Substitutions in an antibody Fv modelled against a Eubacteriales sporulation protein

The binder, an antibody Fv, covered a patch of strands and adjoining loops on a sporulation protein from Eubacteriales, where leucines and tyrosines lay among charged side chains. All structures and binding effects described here were computed, and none was measured.

Target: MANKIKTTAVSAMKLPRDVCMGEALVSMEGRHSLVIENYRNILLYTENEVKIQARTCKISVRGKGLSIQYYDKEEMKITGRIASVEMDAI

Starting design: VH: QVQLVQSGAEVKKPGSSVKVSCKASGDTFSTLGFSWVRQAPGQGLEWMGGIYVDADYPNYAPKFQDTVTITADKSTNTVYMEMRSLRSEDTAVYYCASFSMSPDDPGGMGPWGQGTLVTVSS VL: QSALTQPASVSGSPGQSITISCTGTSSDIGYFGFVSWYQQHPGKAPKLMIFDVSKRPSGVSNRFSGSKSGNTASLTISGLQVEDEADYYCSSFSLKLADAVFGGGTKLTVL

Predicted complex (target, then binder):
């Protein structure tokens, strides 16, 4: 059997849901990995910024070497040197 | 759905500029991206660049980086492509097309505008 | 960014299936999965037929299908009809820089 152990030690840090978005959940693992759940649309994707539309806010992930490792209907994973995560109301 | 209507055909002299408009109908303009694609007579499709509307962030193919400016006006739901220092080889049909980056509809270019013929001749 | 390679022309008879290839690099086609196909009739704007390698927009016939193997994407048209005679373009989209490239196009003739 190949490596059966999934990473069960999931995120080390999470933003409070009530602060951000009503529905979206942002989880970080260190400064190199971030998972956004329940997003609606990608509004910008560059190596320095990934901007996401959530139900009640926009989430801007800024840094260097940013890459969307995967995304589907439930979540997306962003990797790179994450410098900031900013939530803009509206 | 979104419909795209472009400005009319233009005849230009070498060295001049042209600004083509692309007006979007519907209520999702700010969440869309738009691409500009040209097609010279008898030739294939050539991607020129595009814009992420919400971020007001244009991207250009390297060939066009110095001569093309792409902008969006959210108040009129219109995207513009301006090309400067026109040459006869810039004679082409210029298309705008929209794209979405939602998880259910990633990345395809459609719908398309009807095209704008720009003729550059002496 | 590399140009995508398509055959200049293909032909088929009504009722046949035909396949159009689109070959790029691993950075264009191999890992990203954002390959799209466009149909263009003379004098008309292109029409999106396939996106994300194999997905069809609403209103596109299931006679059109897409696939990818290695660095080659393929468009297959089954049950060929005279109306399918057109130019077909593949395109790939690089997520990281929002760069797009088109293949050179393939003229499909229905005989």
């Amino acid at each position: 059997m190949a490596n059966k152990i999934k990473t069960t030690a999931v995120s080390a840090m999470k933003l409070p849901r009530d602060v951000c978005m009503g529905e979206a959940l942002v989880s970080m693992e260190g400064r190199h990995s971030l998972v956004i759940e329940n997003y609606r649309n990608i509004l910008l994707y560059t190596e320095n910024e990934v901007k996401i539309q959530a139900r009640t806010c926009k989430i801007s992930v800024r840094g260097k070497g940013l890459s969307i490792q995967y995304y589907d209907k439930e979540e997306m994973k962003i990797t790179g040197r994450i410098a900031s995560v900013e939530m803009d109301a509206i | 759905q979104v419909q795209l209507v472009q400005s009319g055909a233009e005849v230009k002299k070498p060295g001049s500029s042209v600004k083509v408009s692309c007006k979007a109908s519907g209520d999702t303009f700010s969440t869309l991206g738009f691409s500009w694609v040209r097609q010279a007579p008898g030739q294939g499709l050539e991607w020129m660049g595009g814009i992420y509307v919400d971020a007001d962030y244009p991207n250009y193919a390297p060939k066009f980086q110095d001569t093309v400016t792409i902008t969006a006006d959210k108040s009129t739901n219109t995207v513009y492509m301006e090309m400067r220092s026109l040459r006869s080889e810039d004679t082409a049909v210029y298309y705008c097309a929209s794209f979405s980056m939602s998880p259910d509809d990633p990345g395809g270019m459609g719908p398309w505008g009807q095209g704008t013929l720009v003729t550059v001749s002496s | 960014q590399s140009a995508l390679t398509q055959p200049a022309s293909v032909s088929g008879s009504p009722g046949q299936s035909i396949t159009i290839s689109c070959t790029g690099t691993s950075s264009d086609i191999g890992y990203f999965g954002f390959v799209s196909w466009y149909q263009q009739h003379p004098g008309k704007a292109p029409k999106l037929m396939i996106f994300d390698v194999s997905k069809r927009p609403s209103g596109v016939s299931n006679r059109f299908s897409g696939s990818k193997s290695g660095n080659t994407a393929s468009l297959t048209i089954s049950g060929l009809q005279v109306e399918d005679e057109a130019d077909y373009y593949c395109s790939s989209f690089s997520l990281k820089l929002a760069d797009a490239v088109f293949g050179g196009g393939t003229k499909l003739t229905v005989l």

Numbering runs sequentially along each chain and follows no antibody scheme. Each mutant was made from the running best and compared with it.

1. Heavy-chain T31->D + light-chain Y31->H. In CDR-H1, T31 grazed target N41 and L43; in CDR-L1, Y31 had no steady contact. The predicted effect was neutral, and the starting design stayed. D31 hydrogen-bonded through its backbone to target N41, but heavy-chain M101 lost its backbone bond to target I42, so gain and loss may have cancelled.

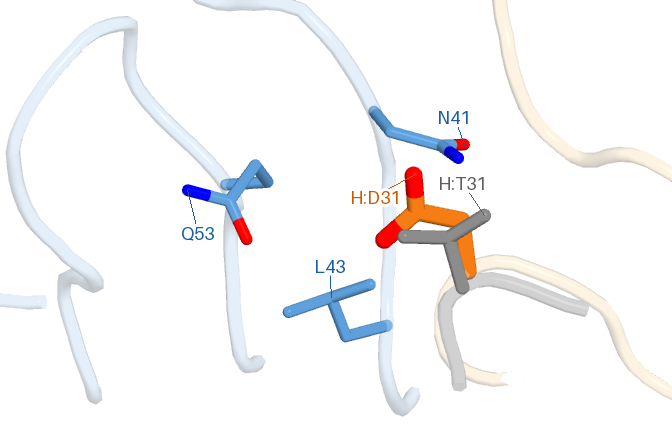
Heavy-chain T31->D near target N41, L43 and Q53, with the old side chain gray, the new one orange and target residues blue. Throughout, dashed lines are the polar contacts of just the one model drawn; the text follows the consensus of the predictions, so the two can differ.

2. Heavy-chain G107->I + light-chain L97->N. Neither residue, in CDR-H3 and CDR-L3 respectively, held a steady contact. The modelled interaction got much stronger, and this mutant became the running best. I107 packed against target Y71, which light-chain F34 no longer touched, and N97 formed a backbone-to-backbone hydrogen bond with target Y45. Heavy-chain Y52 also gained a bond to that residue's backbone. Covering an aromatic ring and satisfying a strand's backbone could both have helped; their shares were not separated.

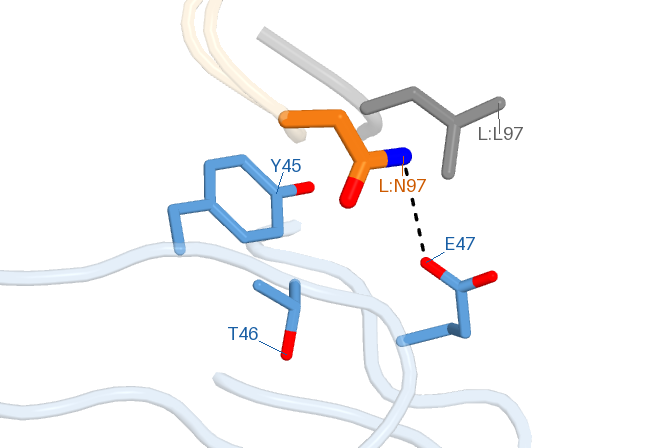
Light-chain L97->N beside target Y45, T46 and E47.

3. Heavy-chain D54->Y + light-chain L95->F. D54, in CDR-H2, lay against target L43 and formed salt bridges with K51 and K58; L95, in CDR-L3, touched target Y71. The mutant scored far below the running best. Y54 still reached all three partners but could not pair with the lysines' charges, while F95 added contact with target Y45. The extra packing apparently could not replace the salt bridges.

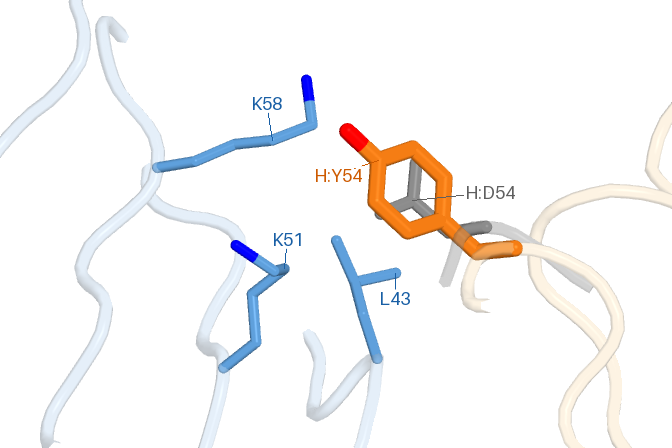
Heavy-chain D54->Y with target L43, K51 and K58.

4. Heavy-chain D104->Q + I107->M. Within CDR-H3, D104 formed a salt bridge with target K73, and I107 rested on target Y71. The predicted effect was strongly negative, and no reliable pose emerged. Removing the charge or exchanging a branched side chain for a flexible one could each have loosened the loop's hold.

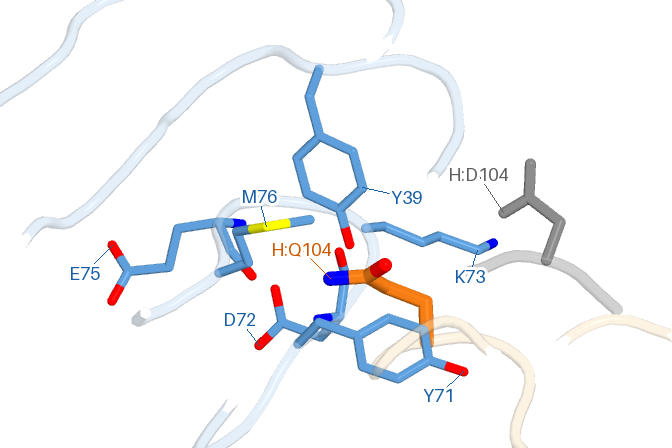
Heavy-chain D104->Q overlaid on the earlier pose, near target Y39, Y71, D72 and K73.

5. Heavy-chain A55->V + S102->W. A55, in CDR-H2, sat against target L44, and S102, in CDR-H3, brushed target R40 and N41. The modelled interaction got much weaker. The complex could not be placed with confidence; both replacements were larger, so crowding was a plausible cause.

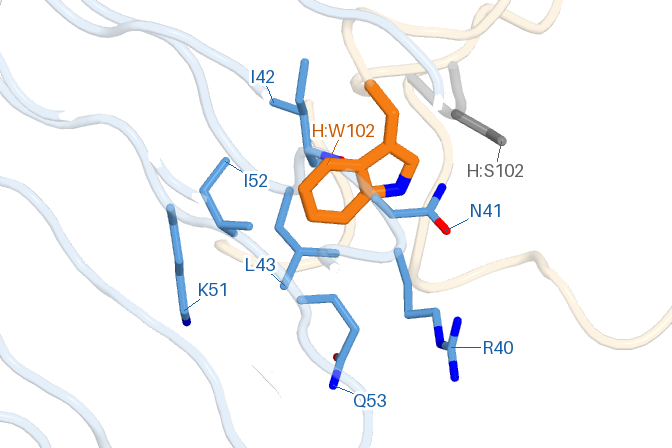
Heavy-chain S102->W overlaid on the earlier pose, near target R40, N41, I42 and L43.

6. Heavy-chain Y52->L + S102->I. Y52, in CDR-H2, covered target L44 and Y45 and hydrogen-bonded to the latter's backbone; S102 lightly touched target R40 and N41. This pair scored well below the running best, with no dependable pose. Leucine lacked both ring and hydroxyl, and isoleucine brought nonpolar bulk to a polar spot, so either might have been responsible.

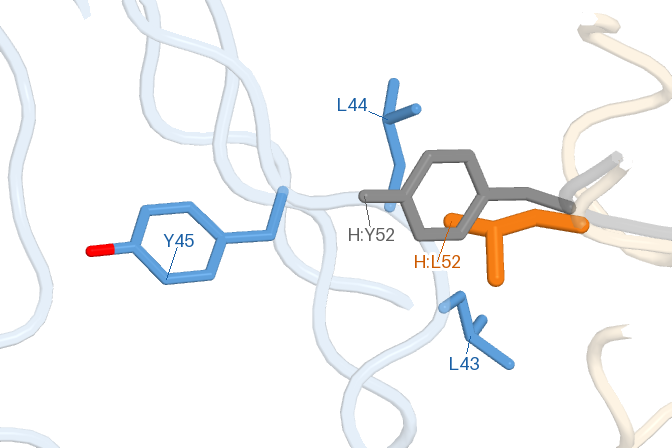
Heavy-chain Y52->L overlaid on the earlier pose, beside target L43, L44 and Y45.

7. Heavy-chain T31->V + D54->S. T31 skimmed target N41, I42 and L43, while D54 touched L43 and paired with target K51 and K58. A large negative effect was predicted. Both new residues packed against target L43, but the two salt bridges disappeared. As in mutant 3, the missing negative charge was the likeliest explanation.

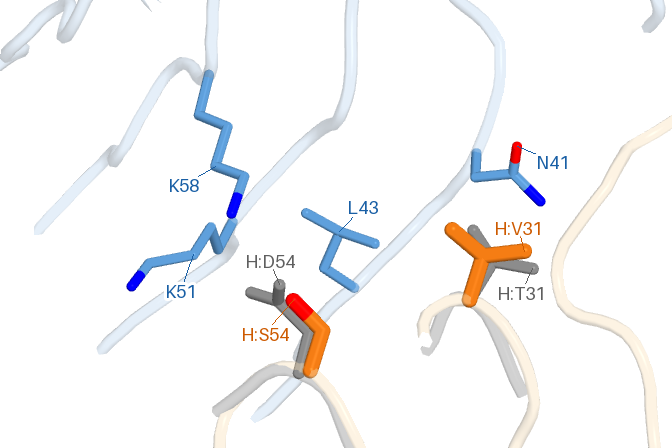
Heavy-chain T31->V + D54->S with target N41, L43, K51 and K58.

8. Heavy-chain S102->Q + I107->L. S102 made glancing contact with target R40 and N41, and I107 leaned on target Y71. The modelled interaction weakened sharply, leaving the pose uncertain. Glutamine kept the polarity and leucine the hydrophobicity, which suggested that size or shape mattered at one or both sites.

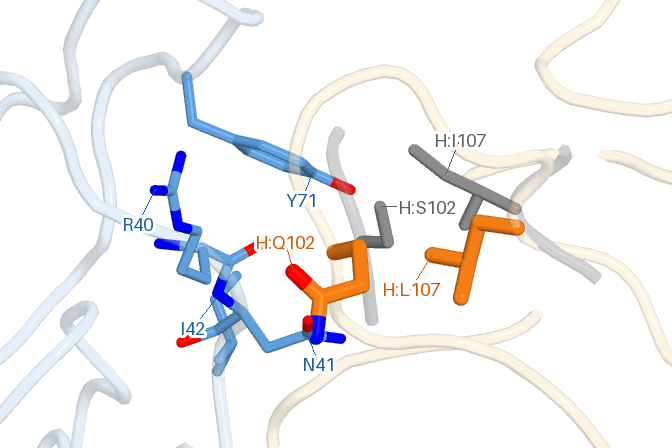
Heavy-chain S102->Q + I107->L overlaid on the earlier pose, near target R40, N41, I42 and Y71.

9. Heavy-chain M101->G + light-chain F32->L. M101, in CDR-H3, packed against target I42 and L43 and shared a backbone hydrogen bond with I42; F32, in CDR-L1, had no lasting contact. The predicted effect was positive, and the mutant became the running best. G101 kept the I42 bond, and the backbones of G101 and heavy-chain S102 now bonded to target N41, although heavy-chain Y52 lost its bond to target Y45. Glycine may have let the loop settle closer to the strand. L32 remained out of contact, but an indirect contribution could not be excluded.

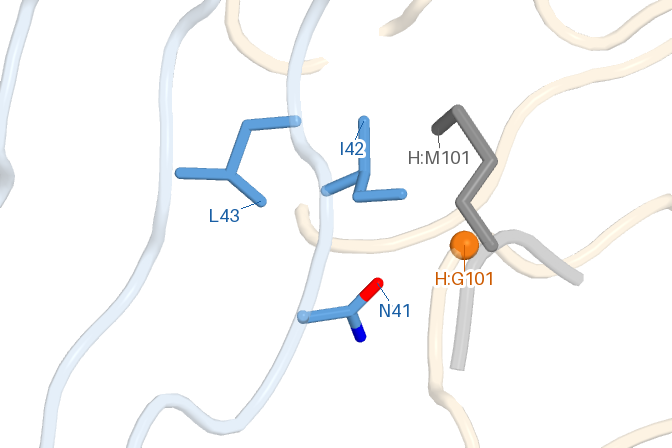
Heavy-chain M101->G beside target N41, I42 and L43.

10. Heavy-chain T31->D + S102->G. T31 now rested on target L43, and the S102 backbone bonded to target N41. The mutant scored below the running best. Both new residues made backbone bonds to N41, yet heavy-chain G101 lost its bond to target I42, and heavy-chain P103 lost contact with target Y71 and D72. Consecutive glycines may have left CDR-H3 too flexible, though the I42 bond had also vanished with D31 in mutant 1.

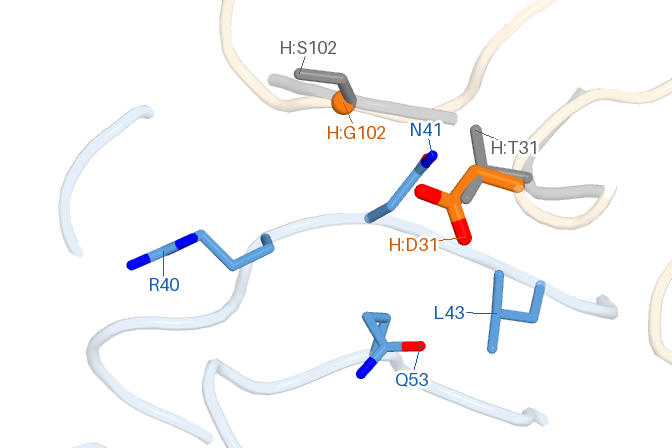
Heavy-chain T31->D + S102->G with target R40, N41, L43 and Q53.

11. Heavy-chain Y52->F + S102->A. Y52 lay across target L43 and L44, and S102 bonded through its backbone to target N41. The predicted effect was markedly negative, and no trustworthy pose was found. Each substitution removed only a hydroxyl, and neither hydroxyl had a steady bond to the target, so the contacts did not explain this result.

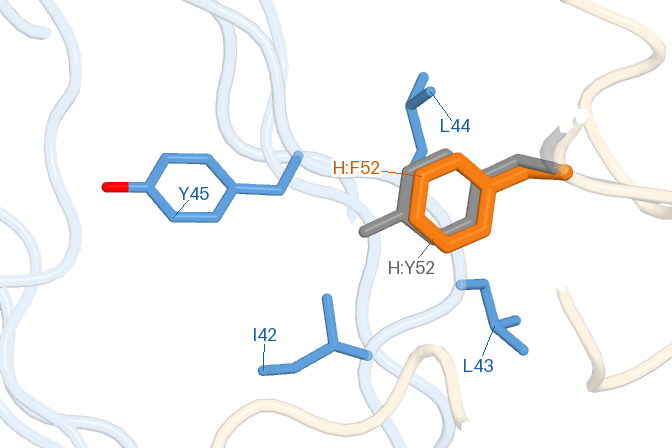
Heavy-chain Y52->F overlaid on the earlier pose, near target I42, L43, L44 and Y45.

12. Heavy-chain G101->L + S102->L. Both backbones bonded to target N41, and G101 also bonded to target I42. The modelled interaction got weaker. L101 kept the I42 bond and packed against target I42 and L43, and L102 against N41, but both N41 hydrogen bonds were lost, as was the salt bridge from heavy-chain D54 to target K51. The added bulk seemed to cost more in polar contacts than it returned in packing.

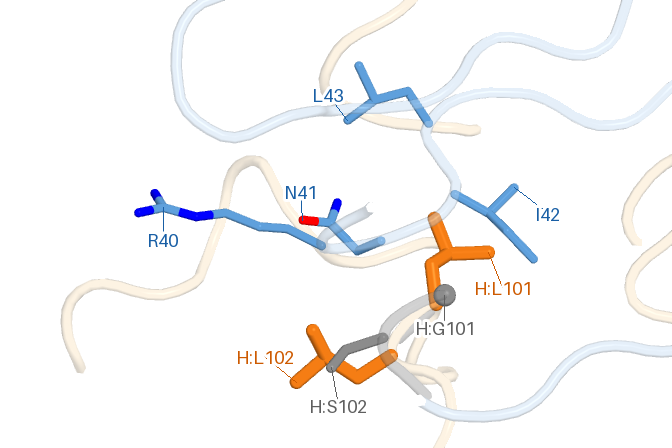
Heavy-chain G101->L + S102->L with target R40, N41, I42 and L43.

13. Heavy-chain A55->H + light-chain L95->F. A55 touched target L44, and L95 touched target Y71. The result scored far below the running best, without a settled pose. Rings may have been too large for these sites; F95 had been accommodated in mutant 3, which cast somewhat more suspicion on H55.

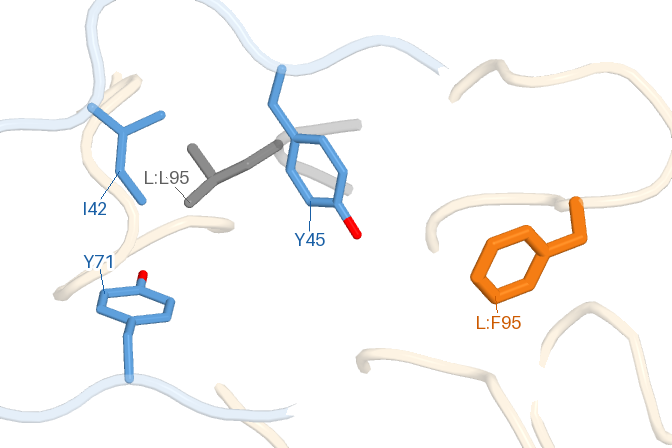
Light-chain L95->F overlaid on the earlier pose, near target I42, Y45 and Y71.

14. Heavy-chain I107->G + light-chain Y31->F. I107 covered target Y71, whereas Y31 had no consistent partner. The modelled interaction became much weaker, and the binder's placement was unreliable. Glycine offered no side chain to pack against Y71, a likely cause, although the substitution was not tested alone.

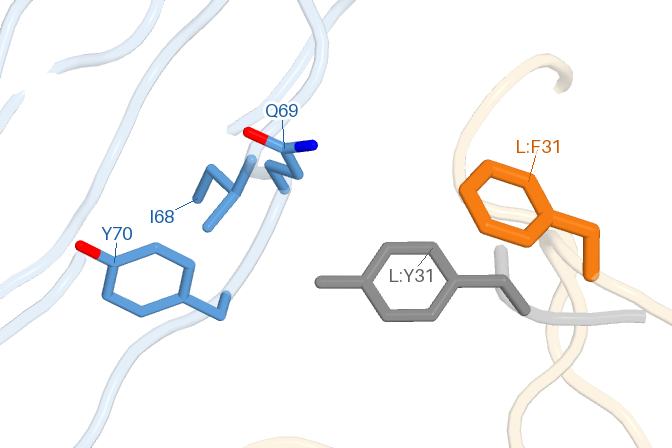
Light-chain Y31->F overlaid on the earlier pose, near target I68, Q69 and Y70.

15. Heavy-chain A55->Y + G101->D. A55 abutted target L44, and the G101 backbone bonded to target N41 and I42. The predicted effect was again strongly negative, with no credible pose. Tyrosine may have crowded L44, or aspartate may have fitted poorly beside hydrophobic I42.

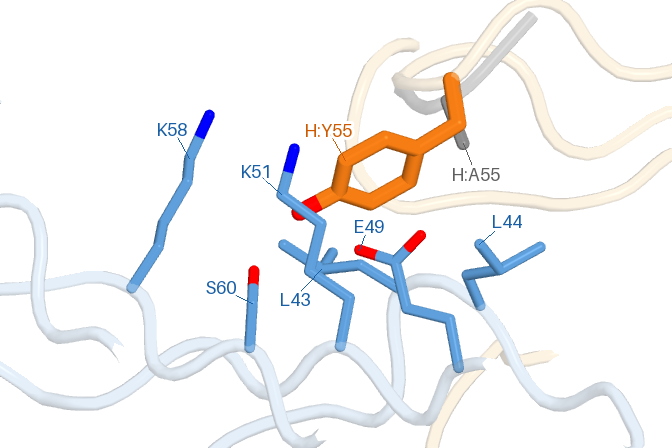
Heavy-chain A55->Y overlaid on the earlier pose, near target L43, L44, K51 and K58.

16. Heavy-chain G101->A + light-chain Y31->K. G101 held its backbone bonds to target N41 and I42, while Y31 made no steady contact. This mutant scored below the running best. K31 found no partner either. A101 packed against I42 and kept that bond but lacked the one to N41, as methionine and leucine had, suggesting that even a methyl group hindered the close approach.

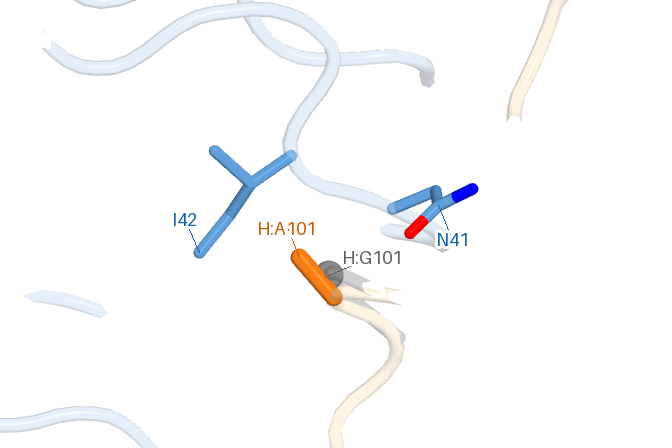
Heavy-chain G101->A beside target N41 and I42.

17. Heavy-chain T31->G + light-chain L95->Y. T31 contacted target L43, and L95 contacted target Y71. The modelled interaction got far weaker, and the pose was left in doubt. Lost packing at L43 or an oversized ring beside Y71 could have accounted for it.

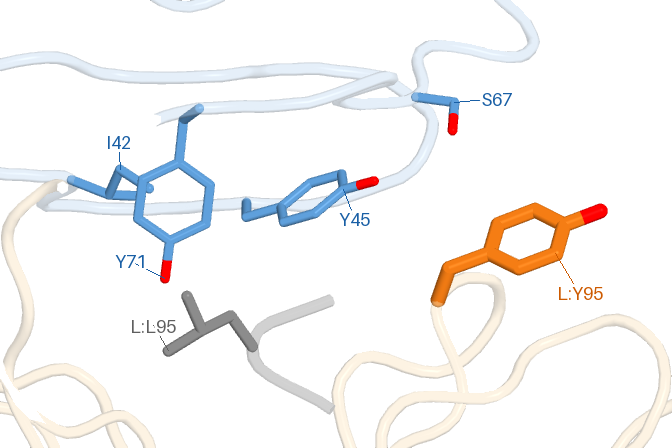
Light-chain L95->Y overlaid on the earlier pose, near target I42, Y45, S67 and Y71.

The overall best was mutant 9, carrying heavy-chain M101->G + G107->I and light-chain F32->L + L97->N. It scored far above the starting design, and its interface was predicted with confidence.

Final design: VH: QVQLVQSGAEVKKPGSSVKVSCKASGDTFSTLGFSWVRQAPGQGLEWMGGIYVDADYPNYAPKFQDTVTITADKSTNTVYMEMRSLRSEDTAVYYCASFSGSPDDPIGMGPWGQGTLVTVSS VL: QSALTQPASVSGSPGQSITISCTGTSSDIGYLGFVSWYQQHPGKAPKLMIFDVSKRPSGVSNRFSGSKSGNTASLTISGLQVEDEADYYCSSFSLKNADAVFGGGTKLTVL

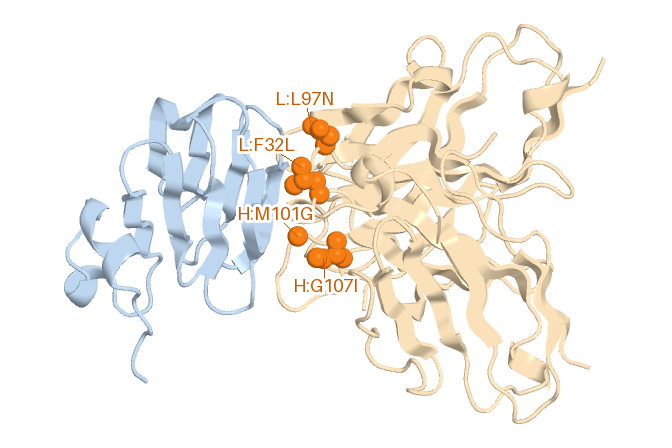
The final complex, with the target pale blue, the binder pale orange and side chains that differ from the start as orange spheres.

The predictions favored backbone hydrogen bonds along the target's N41 to Y45 strand, made by heavy-chain G101 and S102 and light-chain N97. They favored acidic side chains facing the target's lysines: heavy-chain D54 at K51 and K58, and D104 at K73. Target L43 and L44 were best covered by heavy-chain Y52 and Y57 alongside the small T31 and A55, and target Y71 by the aliphatic heavy-chain P103 and I107 and light-chain L95. Since substitutions came in pairs, these individual preferences remained inferences. On the predicted evidence, the changes to avoid were neutralizing either aspartate, adding a side chain at heavy-chain 101, enlarging heavy-chain 55, replacing heavy-chain Y52, S102 or I107, and placing an aromatic ring at light-chain 95.